Student: Which surface of the target, the Aeromonadaceae outer membrane chaperone Skp (OmpH), does this antibody Fv cover?

The target is: MKTMMRVAALSVAMMSLGSVASVQAADADIAVVDIGKVLQEIPQRKAIESKLKSEFDSRVREMQRMETEGQTLAAKLKKDESFMSAAERTKSQRRLSELQAEFNVKAQALQEDQRRRFSEEQKNVIEKIKTAVDSIAKSEGYEMVLNRQAVLYTNDESDITTQVIQQVSKGN

The starting design is: VH: QVQLVQSGAEVKKPGASVKVSCKAFGYKYWFFLIHWVRQAPGQGLEWVGWIPMNTVEAKYAQKFQGRVTMTRDTSISTAYMELSRLRSDDTAVYYCARQNQFDIFPYFQVWGQGTMVTVSS VL: DIQMTQSPSSVSASVGDRVTIACRASQDIDYDLNWYQQRPGKAPQLLIYAAGNLASGVPSRFSGSGSGTDFTLTINSLQPEDFATYYCQQADDTPSTFGGGTKLEIK

Structure prediction before any mutation:
């Protein structure tokens, strides 16, 4: 029993180990995450607004100064009209037009930069969420994580939203 | 506290014009755009145009180009929308809404109460 | 012009239900998507800005997500005051345009 059967058993065991490893990849645990809720609750999302307000503060203050200059010049033109020569009025009107044009160009540039910077910061937050989801999926043995909005039904045991929020919030 | 208060309801005949006012209260800066949005009875929201309170250049949706004029009077903090050559399909509630020009987010947090404009013979 | 397609046009639901409303832009609008709630006889009120940011005073049962062309508004555990019409708005380009609206009715 011991000599011939053990040699055959060893060959079968070696083949069985390889076969078992190949079959195991067919089972999947699936989790869901509510991305909207994660974004709403993590402090990093709210921090974007404060960070960008500080980043753009000096440019907004420049726009305030330009507006005040424009209003002052417009008021002077209206108030001093009867004391101004035609040449003086034309020169002042041209200055006001130039100021309005400069304001519009800078206003557009500021708005474009604000949009771009927000998109960059939002992308960074999304990458942090993805990293947390990946980490949780690996440690918990999930092979797939779905956005909850794409799922018609799930139970609370499959929902990792709170874990994701907690992990992202700690990684400030 | 920022608030927008609009003029009262108007009844007009086809071919007439209407001028709706929108007075702003409690704002600190001239950095706003006043948007005009209308809603026909039982219908959705339709953007008409906007005017910056700190410049004179208004912009209009193509559908209204040539019929709408948006103006402002900064001395009384009031924006106006005038719609000419009125048709029965111009019957709607007309809202003004404020966008802060230099906030990061272009949204309408403050809305007027709306002005009903009825166009009928 | 950027066209905003909102679906469904109406939905019947009960208090406590979860509702999802979709909004699709005709071109990439990045995150420049706002959601408004309009109760009968009232002006619209801002609900969500920049796709997922909750406006001040809005309950946490509301959430928004999406970027590019596909966006959703989700209401978890509906309350009686949530029965209203909801509009998405793109704020990426002029003219600013709205979705056709979704009327949320009590079942």
């Amino acid at each position: 029993m011991k000599t011939m059967m053990r040699v055959a058993a060893l060959s079968v065991a070696m083949m069985s180990l390889g076969s078992v490893a190949s079959v195991q990849a067919a089972d999947a645990d699936i989790a869901v995450v509510d991305i909207g809720k994660v974004l709403q609750e993590i402090p990093q999302r709210k921090a974007i607004e404060s960070k960008l307000k500080s980043e753009f503060d000096s440019r907004v203050r420049e726009m305030q100064r330009m507006e005040t200059e424009g209003q002052t010049l417009a008021a002077k033109l209206k108030k001093d009209e009867s004391f101004m020569s035609a040449a003086e009025r034309t020169k002042s009107q041209r200055r006001l037009s130039e100021l309005q044009a400069e304001f519009n160009v800078k206003a557009q540039a500021l708005q474009e930069d604000q949009r771009r910077r927000f998109s960059e910061e939002q992308k960074n937050v999304i990458e942090k969420i993805k990293t947390a989801v990946d980490s949780i999926a690996k440690s918990e043995g999930y092979e797939m994580v779905l956005n909850r909005q794409a799922v018609l039904y799930t139970n609370d045991e499959s929902d990792i939203t709170t874990q994701v929020i907690q992990q992202v919030s700690k990684g400030n | 506290q920022v608030q927008l208060v609009q003029s009262g309801a108007e009844v007009k005949k086809p071919g007439a014009s209407v001028k709706v006012s929108c007075k702003a209260f409690g704002y600190k800066y001239w950095f706003f755009l006043i948007h005009w949005v209308r809603q026909a009875p039982g219908q959705g929201l339709e953007w008409v145009g906007w005017i910056p309170m700190n410049t004179v250049e208004a912009k209009y949706a193509q559908k209204f180009q040539g019929r709408v004029t948006m103006t402002r009077d900064t001395s009384i903090s009031t924006a106006y929308m005038e719609l000419s050559r009125l048709r029965s399909d111009d019957t709607a509630v007309y809202y003004c809404a404020r966008q802060n020009q230099f906030d990061i987010f272009p949204y309408f947090q403050v809305w007027g109460q709306g002005t009903m404009v009825t166009v009928s013979s | 012009d950027i066209q905003m397609t909102q679906s469904p046009s109406s939905v019947s639901a009960s208090v406590g239900d979860r509702v999802t409303i979709a909004c699709r832009a005709s071109q990439d609008i990045d995150y420049d998507l706002n959601w408004y709630q309009q109760r009968p006889g009232k002006a619209p009120q801002l609900l969500i800005y920049a796709a997922g940011n909750l406006a001040s005073g809005v309950p946490s049962r509301f959430s928004g997500s999406g970027s590019g062309t596909d966006f959703t508004l989700t209401i978890n555990s509906l309350q009686p005051e949530d029965f209203a019409t909801y509009y998405c708005q793109q704020a990426d380009d002029t003219p600013s345009t709205f979705g056709g609206g979704t009327k949320l009715e009590i079942k």

Tutor: A long, mostly helical one. VH covers a hydrophobic patch around Skp's V60, M63 and F103, VL meets Skp's R45, R115 and Q122, and both touch its F118. Binder residues carry a VH or VL label, and numbering runs sequentially along each chain, not by an antibody scheme. The interfaces are predicted and the binding changes computed from them, not measured.

Student: What does VL Y31F do?

Tutor: It scores level with the start, which we keep. In CDR-L1, the tyrosine lies against Skp's F118, S119 and Q122. Without the hydroxyl, the ring retains only Q122, at no apparent cost.

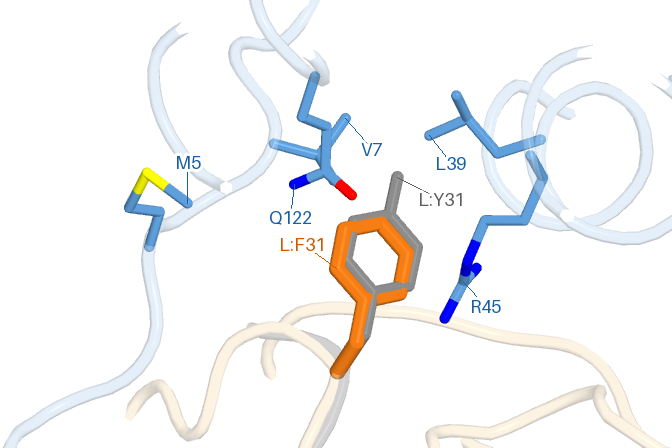
VL Y31F near Skp's L39, R45 and Q122, with the old binder overlaid on the new pose: old side chain gray, new orange, target blue. The close-ups each come from a single predicted structure, whose polar contacts are dashed; only those that persist from model to model count as bonds in the text.

Student: And VH F31L?

Tutor: That mutant scores far below the start. The CDR-H1 phenylalanine rests on Skp's M63, Q64 and E67, and with leucine no reliable binding pose emerges. The ring's broad surface may matter in this setting.

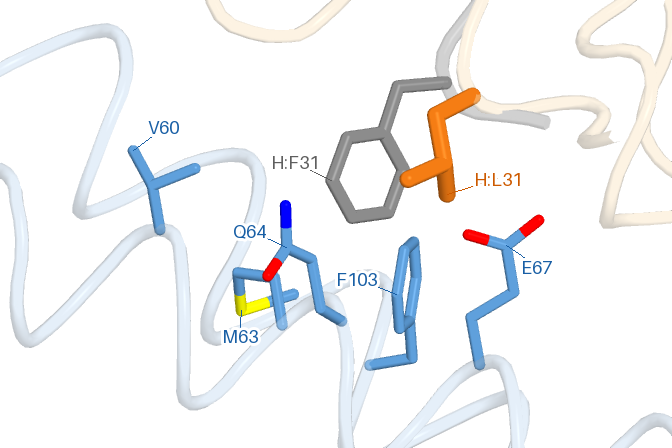
VH F31L overlaid on the earlier pose, near Skp's M63, Q64 and E67.

Student: How about VH T55E + VH F105Y + VL I29H?

Tutor: The combination is predicted to be very harmful. Originally, VH F105 in CDR-H3 contacts Skp's E49 and F118, VH T55 grazes Skp's N104, and VL I29 makes no lasting contact. The mutant cannot be placed confidently, and no single substitution can be blamed.

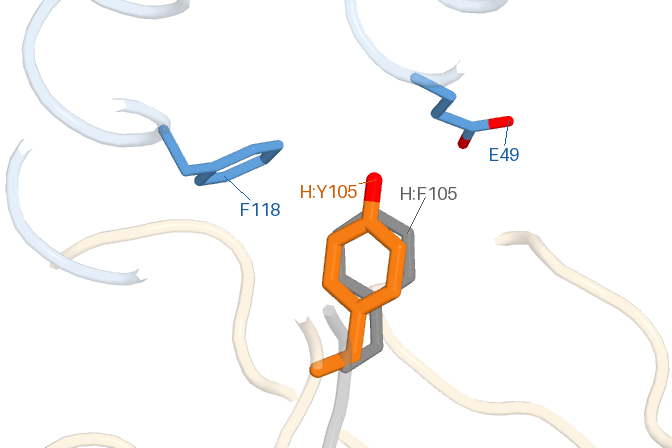
VH F105Y beside Skp's E49 and F118.

Student: What about VH W30Y + VH T55V + VL I29Y?

Tutor: It also scores far below the start. VH W30 had a backbone hydrogen bond with Skp's E67, but the new contacts are too uncertain to read. Both triple mutants put a ring at VL 29, which might disturb CDR-L1, though neither isolates that change.

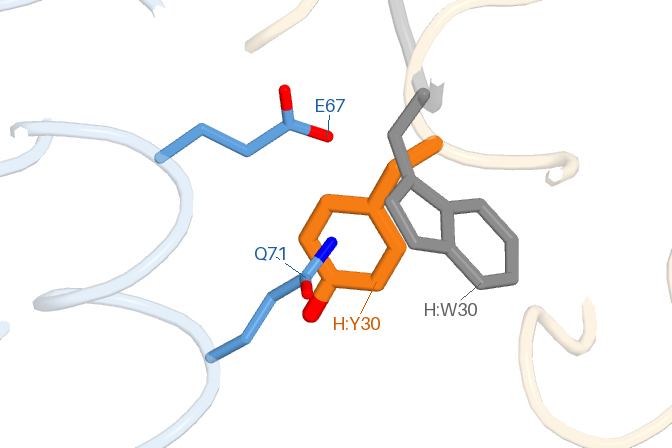
VH W30Y overlaid on the earlier pose, near Skp's E67 and Q71.

Student: What happens with VL A50I?

Tutor: It is predicted to destabilize the complex greatly. This CDR-L2 alanine sits against Skp's F118 while its backbone hydrogen-bonds to Skp's R45. Isoleucine yields no dependable pose, perhaps because a branched side chain cannot fit where the backbone approaches so closely.

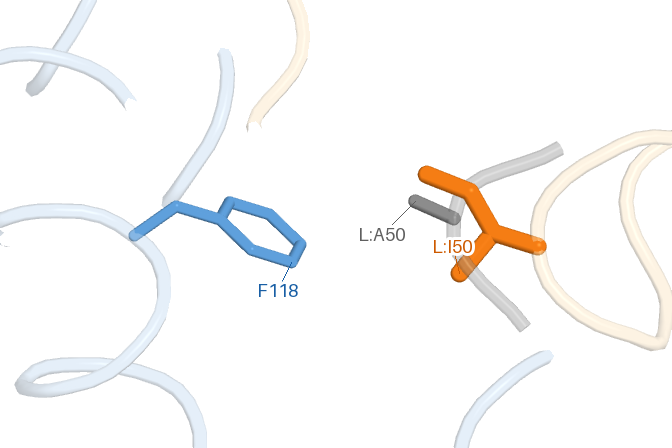
VL A50I next to Skp's F118.

Student: And VH N54M?

Tutor: It scores above the start and becomes the best design so far. The CDR-H2 asparagine met only Skp's F103. Methionine reaches Skp's E67, G70, L99, Q100 and F103, adding a backbone hydrogen bond to E67. Its long, flexible, nonpolar chain seems to suit this patch, although the pose shifts and VL T74 loses its hydrogen bond to Skp's Q149.

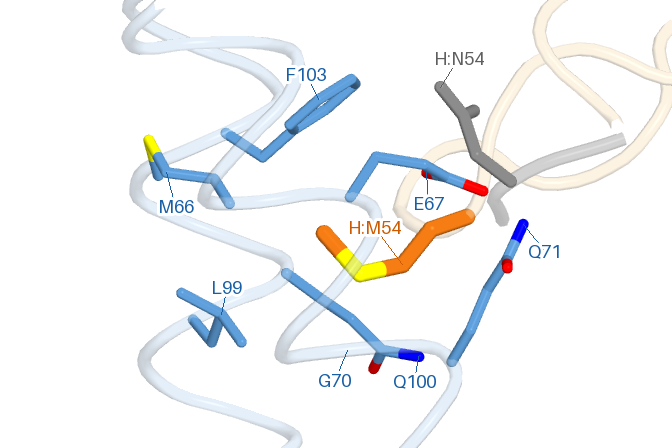
VH N54M among Skp's E67, G70, L99, Q100 and F103.

Student: Building on that, what does VH T55L + VH F105R + VL Y49N do?

Tutor: It scores far below the best design so far. Beforehand, VH T55 touches Skp's F103, VH F105 touches Skp's E49 and F118, and framework VL Y49 hydrogen-bonds to that same glutamate. Removing two rings there may be costly, but there is no trustworthy pose to check.

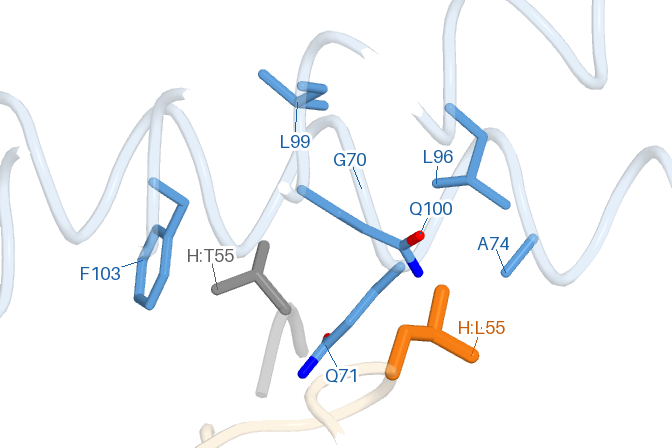
VH T55L overlaid on the earlier pose, near Skp's L99, Q100 and F103.

Student: What of VL G52Y + VL N53G?

Tutor: The pair is predicted to stabilize the complex, and both carry forward. VL G52 only brushed Skp's Q40 and R45, whereas tyrosine lies against Skp's G36, L39 and Q122. VL 53 gives up its hydrogen bond to Skp's R45. As the pose shifts, a backbone bond to Skp's Q40 passes from VL S60 to VL F62. The added packing plausibly outweighs the lost bond, but the two CDR-L2 substitutions cannot be judged separately.

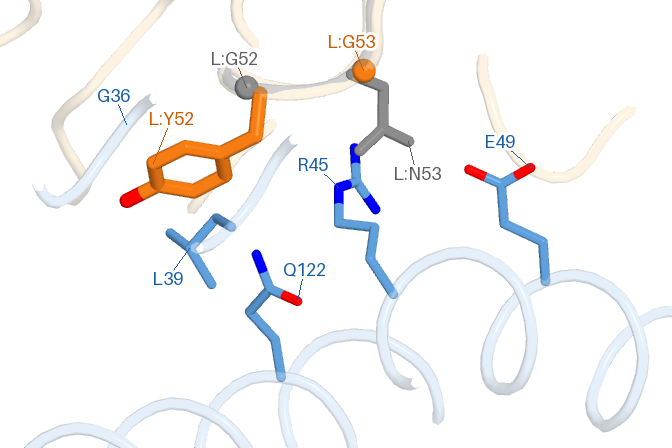
VL G52Y + VL N53G with Skp's G36, L39, R45 and Q122.

Student: How does VH F105L fare?

Tutor: It is predicted to be harmless, but brings no gain and is not kept. Leucine holds on to Skp's F118 and lets go of its E49, suggesting that an aromatic ring is optional here.

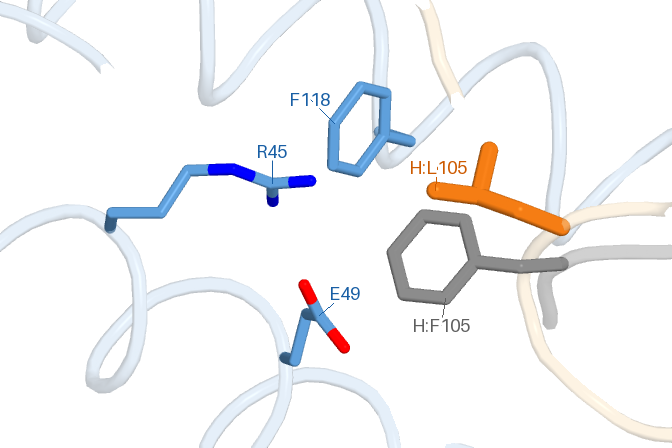
VH F105L near Skp's R45, E49 and F118.

Student: And VH M53N + VH M54V?

Tutor: That mutant scores below the best design so far. Both methionines lean on Skp's E67, and VH M54 also reaches Skp's L99, Q100 and F103. In a shifted pose, asparagine merely skims Skp's F103 and N104, and valine its Q100. The shorter side chains probably lack the reach, though their effects are mixed together.

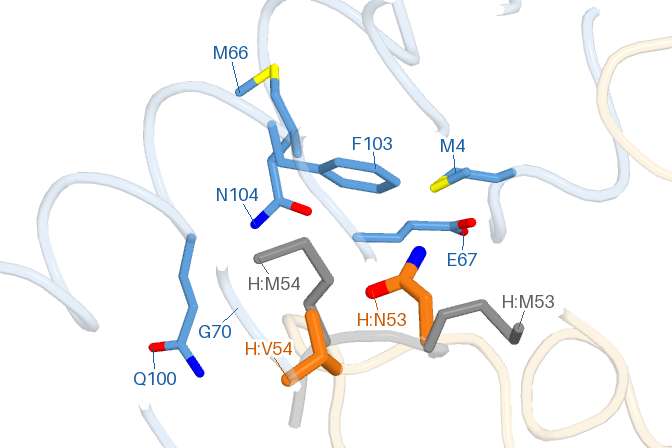
VH M53N + VH M54V near Skp's E67, Q100, F103 and N104.

Student: What does VL Y31F do in the present design?

Tutor: This time it is predicted to be helpful, and it is kept. Tyrosine touched Skp's F118 and Q122; phenylalanine adds Skp's S119, K123 and I126, and VL A50 regains contact with Skp's F118. Since the same substitution was neutral earlier, the intervening pose shifts may have let a less polar ring settle along this helix.

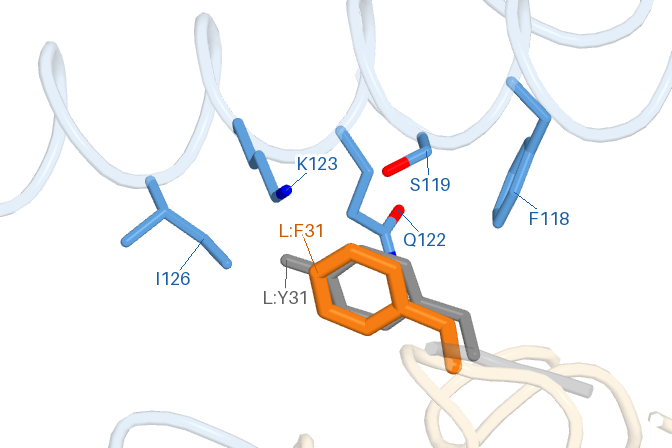
VL Y31F with Skp's F118, S119, Q122, K123 and I126.

Student: Then VH T55V + VH F105L + VL F31L?

Tutor: Together they are predicted to destabilize the complex. Leucine at VL 31 keeps only Skp's F118 and Q122. VH V55 adds a backbone hydrogen bond to Skp's Q100, VH L105 trades Skp's E49 for R115, and VH I104 leaves Skp's L52. The smaller footprint at VL 31 is a plausible cause, but it is not isolated.

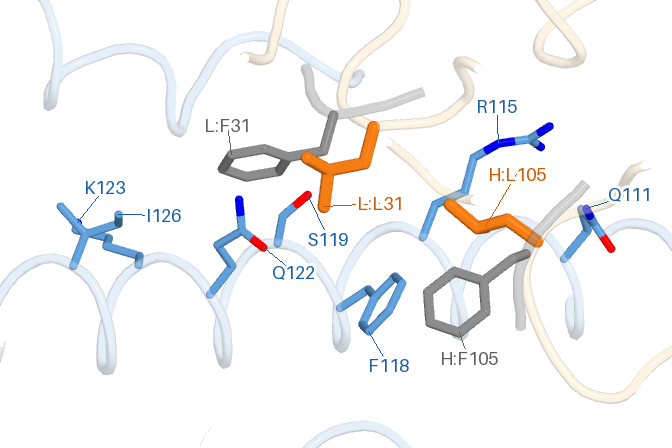
VL F31L + VH F105L near Skp's R115, F118, Q122 and I126.

Student: What about VH Y29W?

Tutor: It scores about the same as the best design so far, which stands. The CDR-H1 tyrosine touched Skp's Q64, while tryptophan finds no consistent partner. Elsewhere, VL A91 gains a backbone hydrogen bond to Skp's R115 and VH T55 loses Skp's Q100, so the changes may cancel.

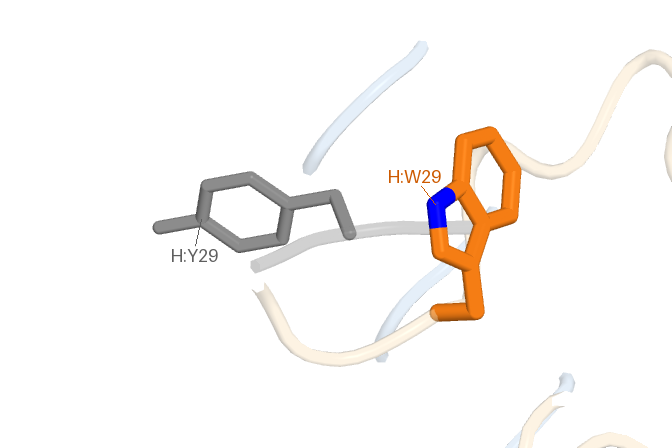
VH Y29W, with the old binder overlaid on the new pose and no Skp residue close enough to draw.

Student: And VH F31L on this background?

Tutor: It is predicted to be harmful. Phenylalanine contacted Skp's Q64 and had a backbone hydrogen bond to its E67. Leucine hardly reaches that glutamine, and the binder adopts a different pose, again suggesting that the ring helps seat VH.

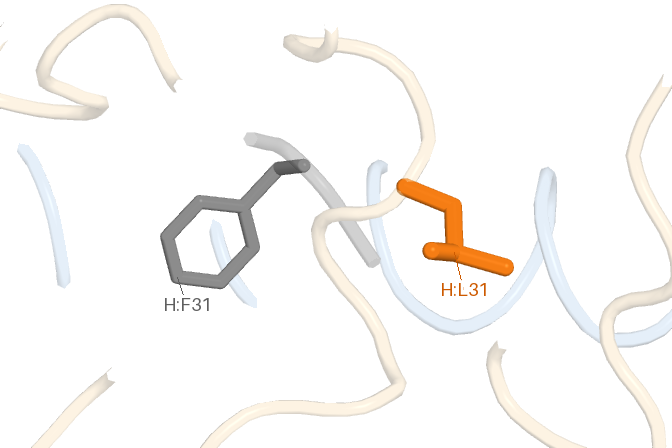
VH F31L, with the old binder overlaid on the new pose and no Skp residue within drawing range.

Student: What does VH F31L + VH F102L + VH P106R give?

Tutor: It scores above the best design so far and replaces it. VH L31 now nestles against Skp's Q64, E67 and F103. In CDR-H3, VH L102 keeps Skp's V60 and M63 and the backbone bond to Q114, but releases F103, A107 and L110. VH R106 reaches Skp's Q111, where proline had no stable contact, though it lies near the like-charged R115. Framework VH S75 also gains a hydrogen bond to Skp's K78.

VH F31L alone scores lower both times, so its companions evidently matter. Perhaps shrinking VH 102 makes room around Skp's F103, which VH Q101 now touches too, but no one substitution earns the credit.

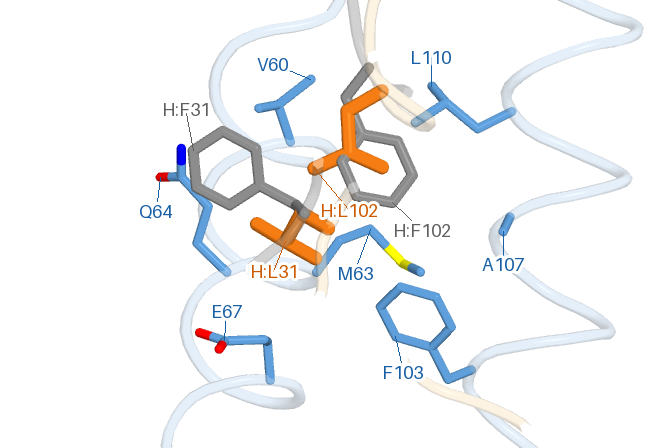
VH F31L + VH F102L among Skp's V60, M63, Q64, E67 and F103.

Student: Which design is best overall?

Tutor: That one, which scores far above the start and has a confidently predicted interface. It carries VH F31L + N54M + F102L + P106R and VL Y31F + G52Y + N53G.

Its sequence is: VH: QVQLVQSGAEVKKPGASVKVSCKAFGYKYWLFLIHWVRQAPGQGLEWVGWIPMMTVEAKYAQKFQGRVTMTRDTSISTAYMELSRLRSDDTAVYYCARQNQLDIFRYFQVWGQGTMVTVSS VL: DIQMTQSPSSVSASVGDRVTIACRASQDIDFDLNWYQQRPGKAPQLLIYAAYGLASGVPSRFSGSGSGTDFTLTINSLQPEDFATYYCQQADDTPSTFGGGTKLEIK

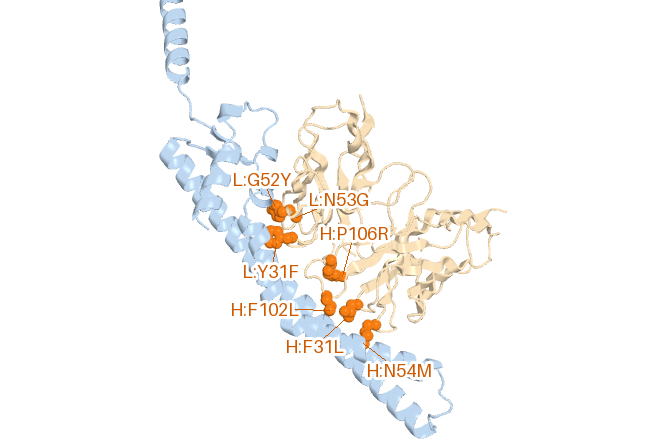
The whole final complex, with Skp pale blue, the binder pale orange and side chains that differ from the start as orange spheres.

Student: So what does Skp want from a binder?

Tutor: The predictions favor nonpolar side chains sized to lie along its helices. Around Skp's M63, E67 and F103, that means a long methionine at VH 54, with leucines at VH 31 and VH 102 when they come together with VH R106. Along Skp's F118 to I126, they favor phenylalanine at VL 31 once the pose suits it, a small residue at VL 50, and phenylalanine or leucine at VH 105. VL Y52, paired with VL G53, covers Skp's G36 and L39.

Polar contacts frame this packing in the model: VL D32 and VL D92 form salt bridges with Skp's R115, and VH D73 with its K78, though no mutant tests them.

The predictions argue against bulk at VL 50, shortening VH 53 and VH 54 together, and VH F31L alone. Rings at VL 29 and more polar residues at VH 105 are suspect, but appear only in combinations. A substitution's predicted value can change with its neighbors, so judge it again when the pose moves.